The target is a carboxymuconolactone decarboxylase-like domain-containing protein: MQARLNYYAIAPDAAKIMMEFEKYIKSTNLDATLLELVKTRASQINGCAFCLDMHTKDARANGETEQRLYALNAWRETDFYTEQERAALALAEAITQISVNPVSDELYHAVRKHFNEKDFVDLVYAINAINSWNRLAITMRAIPGKYQPAKK

The starting design is a 93-residue minibinder: NASRAELRENSVRAIISLVEDTLPADSIYNAAHWMEDILGIDPDILYELLNGTEPSDEERAERVVRSWARREGVDPELAQRLIEAIARYRRRR

Computed backbone of the complex, before any changes:
Amino acid sequence: MQARLNYYAIAPDAAKIMMEFEKYIKSTNLDATLLELVKTRASQINGCAFCLDMHTKDARANGETEQRLYALNAWRETDFYTEQERAALALAEAITQISVNPVSDELYHAVRKHFNEKDFVDLVYAINAINSWNRLAITMRAIPGKYQPAKK
Amino acid sequence: NASRAELRENSVRAIISLVEDTLPADSIYNAAHWMEDILGIDPDILYELLNGTEPSDEERAERVVRSWARREGVDPELAQRLIEAIARYRRRR
């Protein structure tokens, strides 16, 4: 499969705005391990190979286990994740599939038990951000595999 | 349709802007990796230059950036701007 347009090169101002948004998300109180789970789960649902390659590698570099990543698409059937992580995953699935799955009052209240107002809004923004990156990478057929986490 | 030269110039300015605005080094690395074929700079080398902590790293950054700019036909003023941006980036870490 061959890549389409290089969106960083063609529209660098827009790419920069999206990168500034990632900087904001990184500055929040949201846990980095939780964020990588959310990004990976959204990328699984959307079928974004480029983002799956990147975020599973980033998660592993940050100490995430293989088993938590391997089982992620079936997270409900496991006890591998904290209650807060499970709440974030449920919200990520609903928002990623928002055209066919509403964010119900029941889901909202269940998730708010684990996230205060600020953290909940930031979580919604983080989910929106990964979905936006997924849409760019899928549309432009970004080629997975070359990304390597920076050496630490 | 943008020419290859226009795409390269846009890519160079994009990297400089990301470094000047002190975005996380991992984000700059990702952008450089995505643009590698047009930009012509090794993303691993750029990451090392951003994270350098020794006085010799400043001389290395200047040498690497100027060599890259000659090889790829990058405007010397843009090359100088990148050198200065990397130096400032290291001080803010």

The site has two main parts. Near the target's N terminus, a largely helical stretch from N6 to K23 offers nonpolar side chains (Y8, I10, P12, M19) beside charged ones (K16, E20, K23). Near its C terminus, a loop presents K146 through A150. The binder's first helix and the following loop lie against the helical stretch, its second helix touches both parts, and its third reaches target A150. All structures and effects on binding here are computed predictions, not measurements.

Each round modifies the best design so far, the incumbent. The first makes two substitutions in the binder, S17D+I28L. S17, in helix 1, hydrogen-bonds to target K16, while I28, in helix 2, only grazes target M19. After S17D+I28L, the binder is predicted to hold the target more loosely than the starting design does. No reliable model of the complex emerges, and this round alone cannot assign the loss to either change.

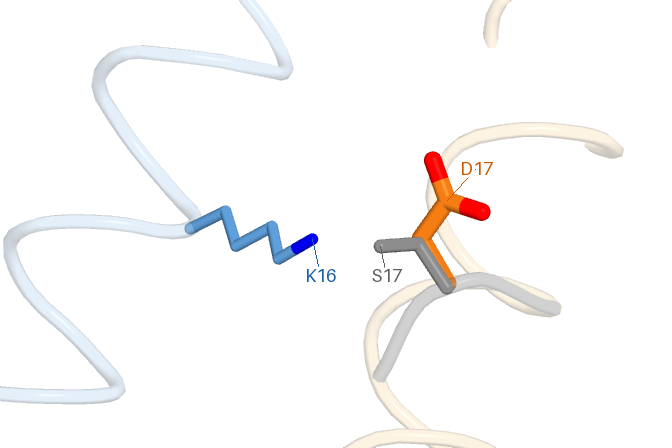
Binder substitution S17D beside target K16, with the old side chain in gray, the new one in orange and the target in blue. Each close-up shows one of several predicted models, with close polar atoms joined by dashes; some don't hold up in repeat predictions, and the text doesn't count them.

Round 2 takes I28L alone, changing only the residue that brushes target M19. Compared with the incumbent, predicted binding is worse, and again the binder cannot be placed with confidence. I28L is thus harmful without S17D. Since I28 hardly meets the target, its shape may matter for the binder's own packing.

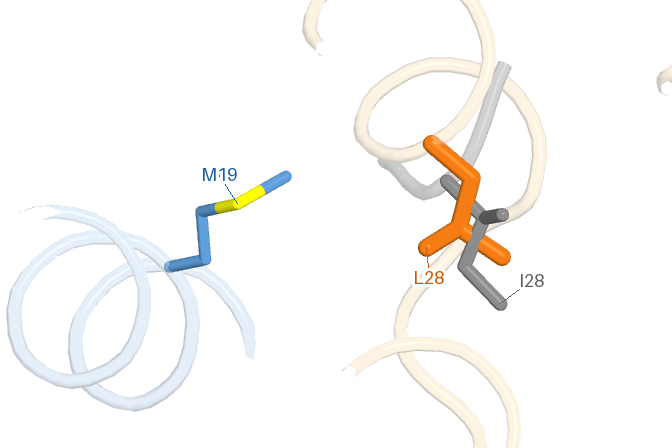
Binder substitution I28L with target M19.

Round 3 tries P24D in the loop after helix 1, where the proline rests against target K23. Applied to the incumbent, P24D is predicted to disfavor binding. The bound arrangement is too uncertain to read contacts from. Proline restricts the backbone, and this version of the loop may depend on that stiffness.

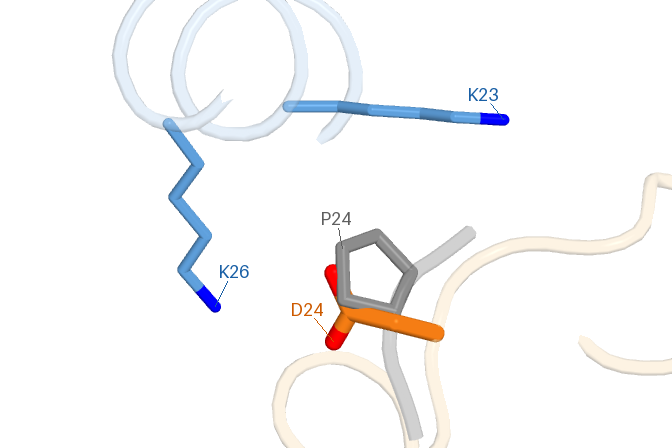
Binder substitution P24D near target K23 and K26.

Round 4 makes A31I in helix 2, where the alanine lies against target Y8. A31I leaves the modelled hold looser than the incumbent's, with no dependable placement of the binder. Possibly the space beside the ring fits a methyl group but not a larger, β-branched side chain.

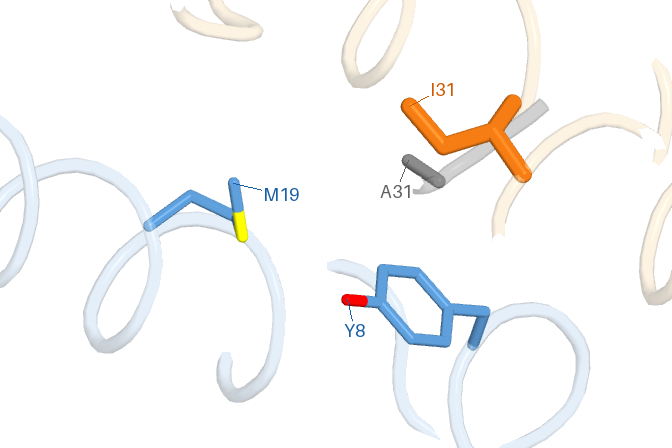
Binder substitution A31I with target Y8 and M19.

Round 5 tests D21L in helix 1. The aspartate packs against target K16 and forms a salt bridge with it, but also sits near the like charge of target E20. Adding D21L to the binder should make binding weaker, according to the prediction. There is no trustworthy structure to inspect, but leucine cannot form a salt bridge, and that loss plausibly outweighs any relief from repulsion.

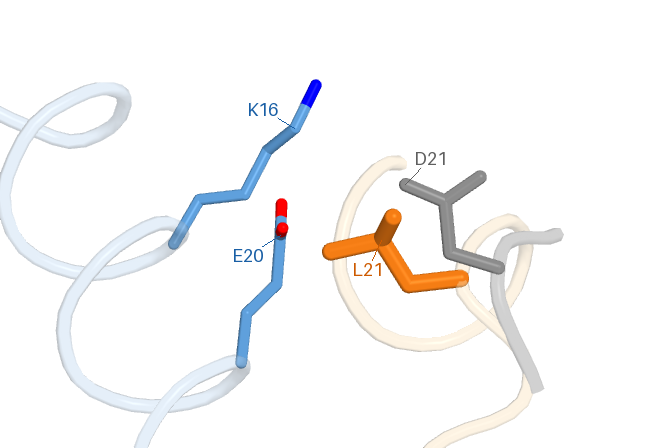
Binder substitution D21L beside target K16 and E20.

Round 6, still on the starting design, makes L23F. This loop leucine contacts target M19 and E20. With L23F applied, predicted binding is enhanced. The phenylalanine keeps both contacts and adds target K16, probably because its broad ring covers more of the methionine and the hydrocarbon stems of the charged residues. The L23F variant becomes the incumbent.

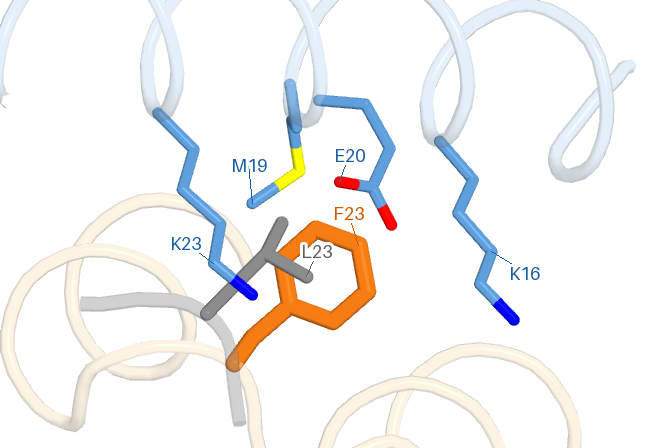
Binder substitution L23F with target K16, M19, E20 and K23.

Round 7 places M35R in helix 2, where the methionine leans on target Y8. After M35R, the binder is expected to grip more loosely than the incumbent does. The model settles on no convincing complex. A likely cost is partly burying a charge where a nonpolar side chain meets the tyrosine ring.

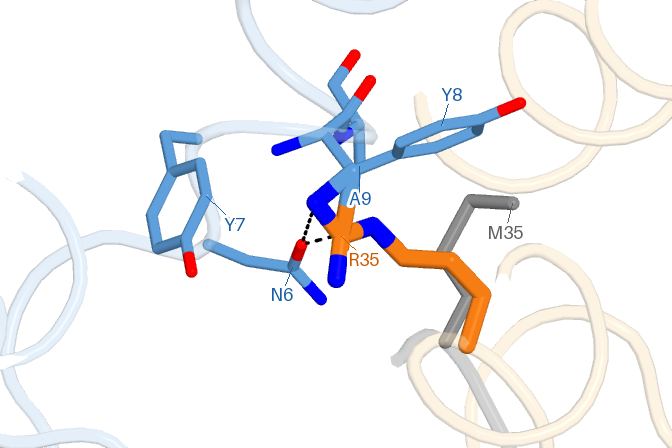
Binder substitution M35R near target N6, Y7, Y8 and A9.

Round 8 tries H33F, also in helix 2, where the histidine touches target Y147. Set against the incumbent, the variant is computed to be about equivalent. F33 contacts target F50, K146 and Y147, and binder M35 picks up target A9. These extra contacts bring no clear benefit, and the substitution is not kept.

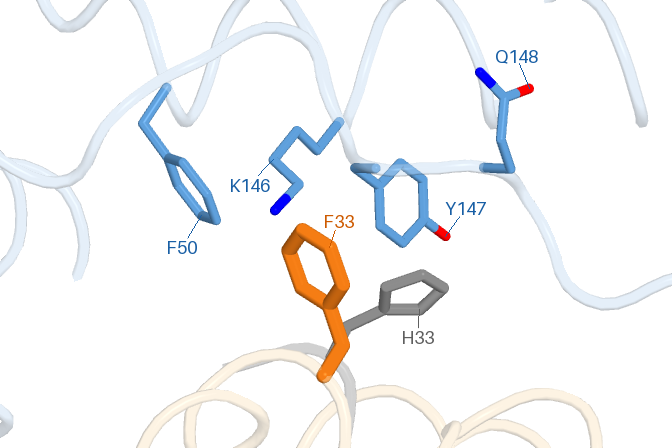
Binder substitution H33F with target F50, K146, Y147 and Q148.

Round 9 repeats P24D, now next to F23, with the proline still resting on target K23. Applied to this incumbent, P24D is roughly neutral for predicted binding. D24 forms a salt bridge with target K26, and binder N30 gains contact with target Y147. Perhaps F23 anchors the loop well enough to make the proline dispensable, unlike in round 3. The incumbent retains P24.

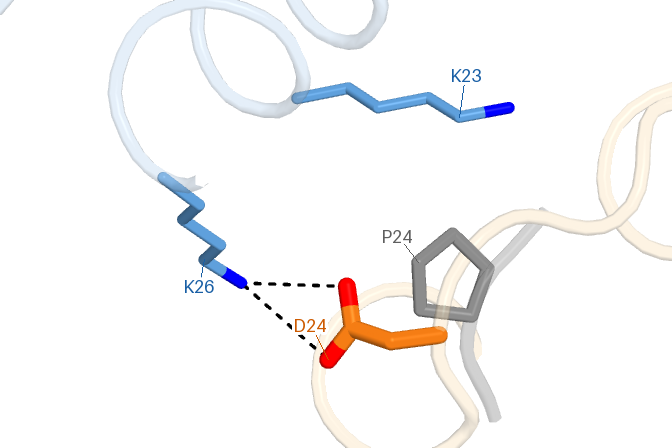
Binder substitution P24D beside target K23 and K26.

Round 10 combines S17D+L18D in helix 1. S17 hydrogen-bonds to target K16, and L18 nestles against target K16 and M19. The pair leaves the predicted hold far looser than the incumbent's, and no credible bound structure results. Putting a carboxylate into the leucine's nonpolar surroundings is a plausible cause, but neither substitution is tested alone.

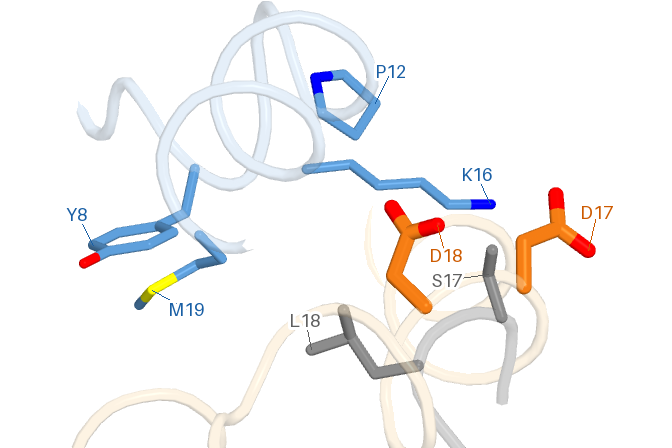
Binder substitutions S17D+L18D with target Y8, P12, K16 and M19.

Round 11 makes Y29L in helix 2. The tyrosine lies along target Y147, Q148, P149 and A150, and hydrogen-bonds to the backbone of Q148. Adding Y29L is expected to make binding little different. L29 keeps only the contact with target A150, which suggests that the tyrosine's broad footprint contributes less than it appears to. The incumbent stands.

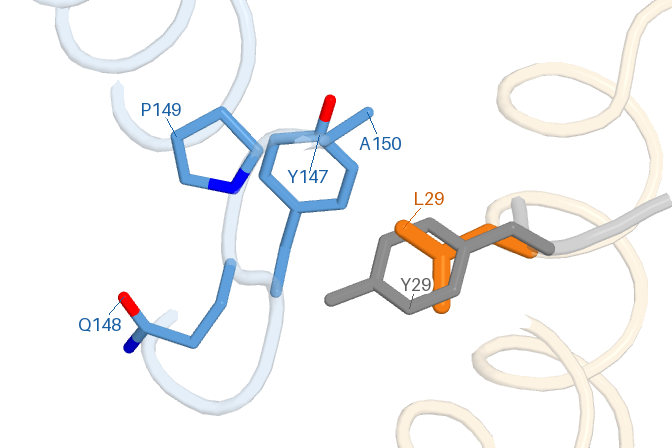
Binder substitution Y29L with target Y147, Q148, P149 and A150.

Round 12 tests H33L, replacing the histidine that meets target Y147. With H33L applied, modelled binding is about maintained. L33 touches target K146 instead. Elsewhere, binder E36 gains a salt bridge to target K146, binder M35 reaches target A9, binder Y47 shifts from target A150 to K151, and binder Y29 loses its hydrogen bond. Gains and losses may cancel, and H33 stays.

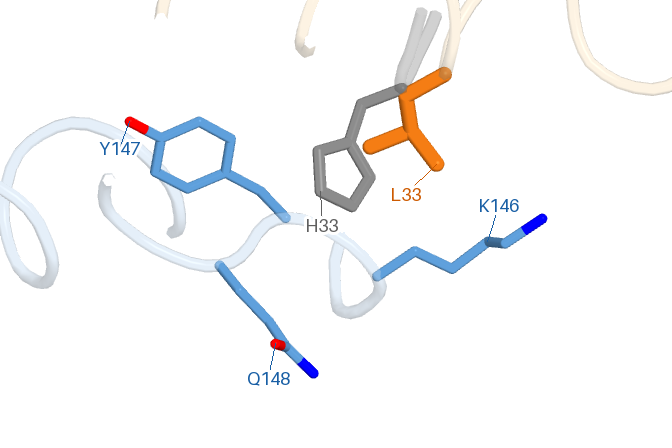
Binder substitution H33L near target K146, Y147 and Q148.

Round 13 pairs T22D+W34M. T22, in the loop, only skims target K23. W34, in helix 2, makes a backbone hydrogen bond to target N6 and packs against target Y7, F50 and A142. After T22D+W34M, the binder is predicted to hold on far more tightly than the incumbent does.

D22 still hardly reaches target K23. M34 keeps the hydrogen bond and the contacts with target Y7 and F50, and exchanges A142 for Y8. Binder H33 and M35 gain target K146 and A9, respectively, while binder Y29 loses its packing against target Q148. Flexible methionine may let helix 2 seat better, and aspartate may suit the nearby target lysines, but their contributions cannot be separated. Both are carried forward.

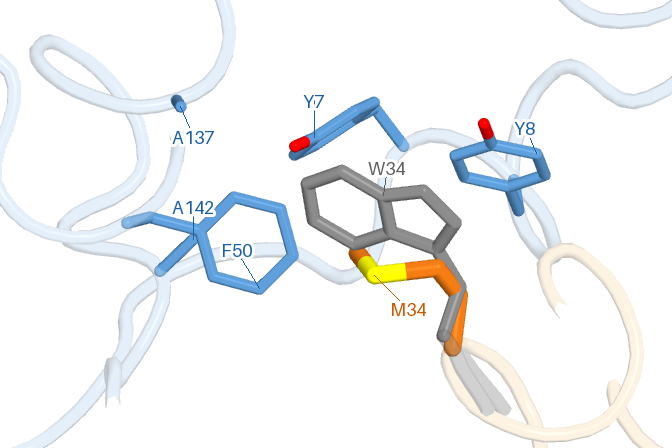
Binder substitution W34M with target Y7, Y8, F50, A137 and A142.

Round 14 returns to H33F, with the histidine now touching target K146 and Y147. Relative to the incumbent, computed binding is better. F33 keeps both contacts and adds target F50, while binder D26 gains a salt bridge to target K152 and binder Y29 meets target P149. F33 has the same partners as in round 8, so they alone do not explain the different outcome. Perhaps the ring fits better beside M34 than beside the bulkier W34. H33F joins the incumbent.

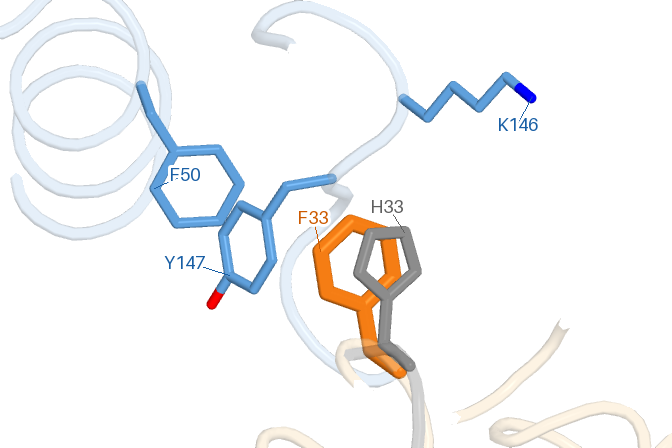
Binder substitution H33F beside target F50, K146 and Y147.

Round 15 tries L7F in helix 1, where the leucine sits against target A9 and I10. Applied to the incumbent, L7F disfavors binding in the model. F7 retains only target I10, and binder I38 loses target N6, although binder F23 gains target K23. The rigid ring may fit poorly here and nudge the binder aside. L7 remains.

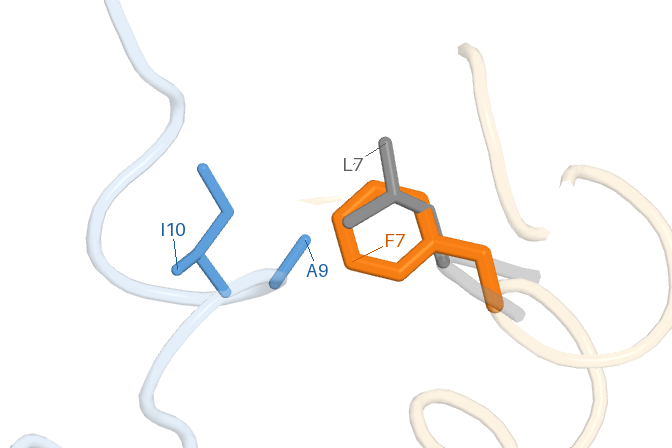
Binder substitution L7F with target A9 and I10.

Round 16 makes A14L in helix 1, where the alanine scarcely reaches target P12. A14L leaves the predicted hold far tighter than the incumbent's. L14 packs against target Y8, P12 and K16. Binder N10 gains a hydrogen bond to the backbone of target A9 and contact with P12, and packing against target K16 passes from binder D21 to S17. Leucine probably fills a gap that alanine leaves open, while still suiting a helix. The substitution is kept.

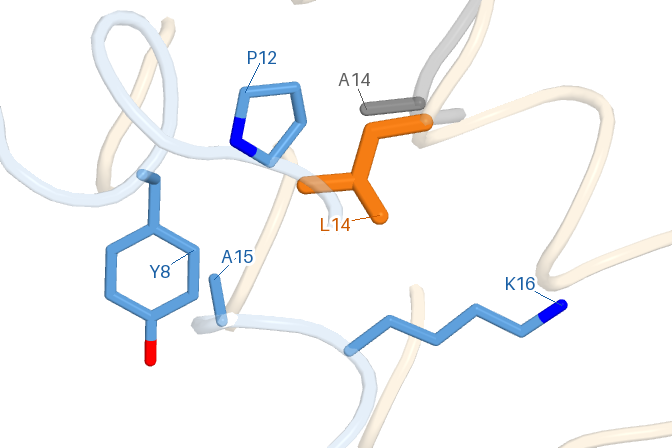
Binder substitution A14L with target Y8, P12, A15 and K16.

The best design of the series carries A14L+T22D+L23F+H33F+W34M. Its interface is modelled with confidence, and its predicted binding is far better than that of the starting design.

Its sequence is: NASRAELRENSVRLIISLVEDDFPADSIYNAAFMMEDILGIDPDILYELLNGTEPSDEERAERVVRSWARREGVDPELAQRLIEAIARYRRRR

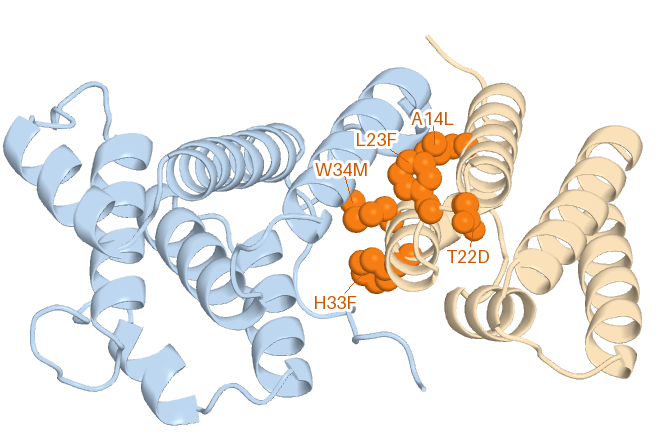
The whole final complex, with the target in pale blue, the binder in pale orange and the side chains that differ from the start as orange spheres.

For this target, the predictions favor well-fitted nonpolar side chains over the surface formed by its Y8, P12, K16 and M19: leucine at binder position 14, phenylalanine at 23 and probably leucine at 18. Toward target F50 they favor phenylalanine at 33, though its benefit appears only alongside M34 and D22, which are themselves supported only as a pair. Around this core, they favor keeping the salt bridge from binder D21 to target K16, and the best design also retains the hydrogen bond from S17. Binder position 29 tolerates leucine, and position 24 tolerates aspartate once F23 is present.

The predictions disfavor the bulkier F7 and I31 in the binder, leucine in place of I28, arginine at 35, and paired aspartates at 17 and 18. They reward added nonpolar bulk where there appears to be room for it, with charges kept away from the nonpolar contacts on target Y8 and M19.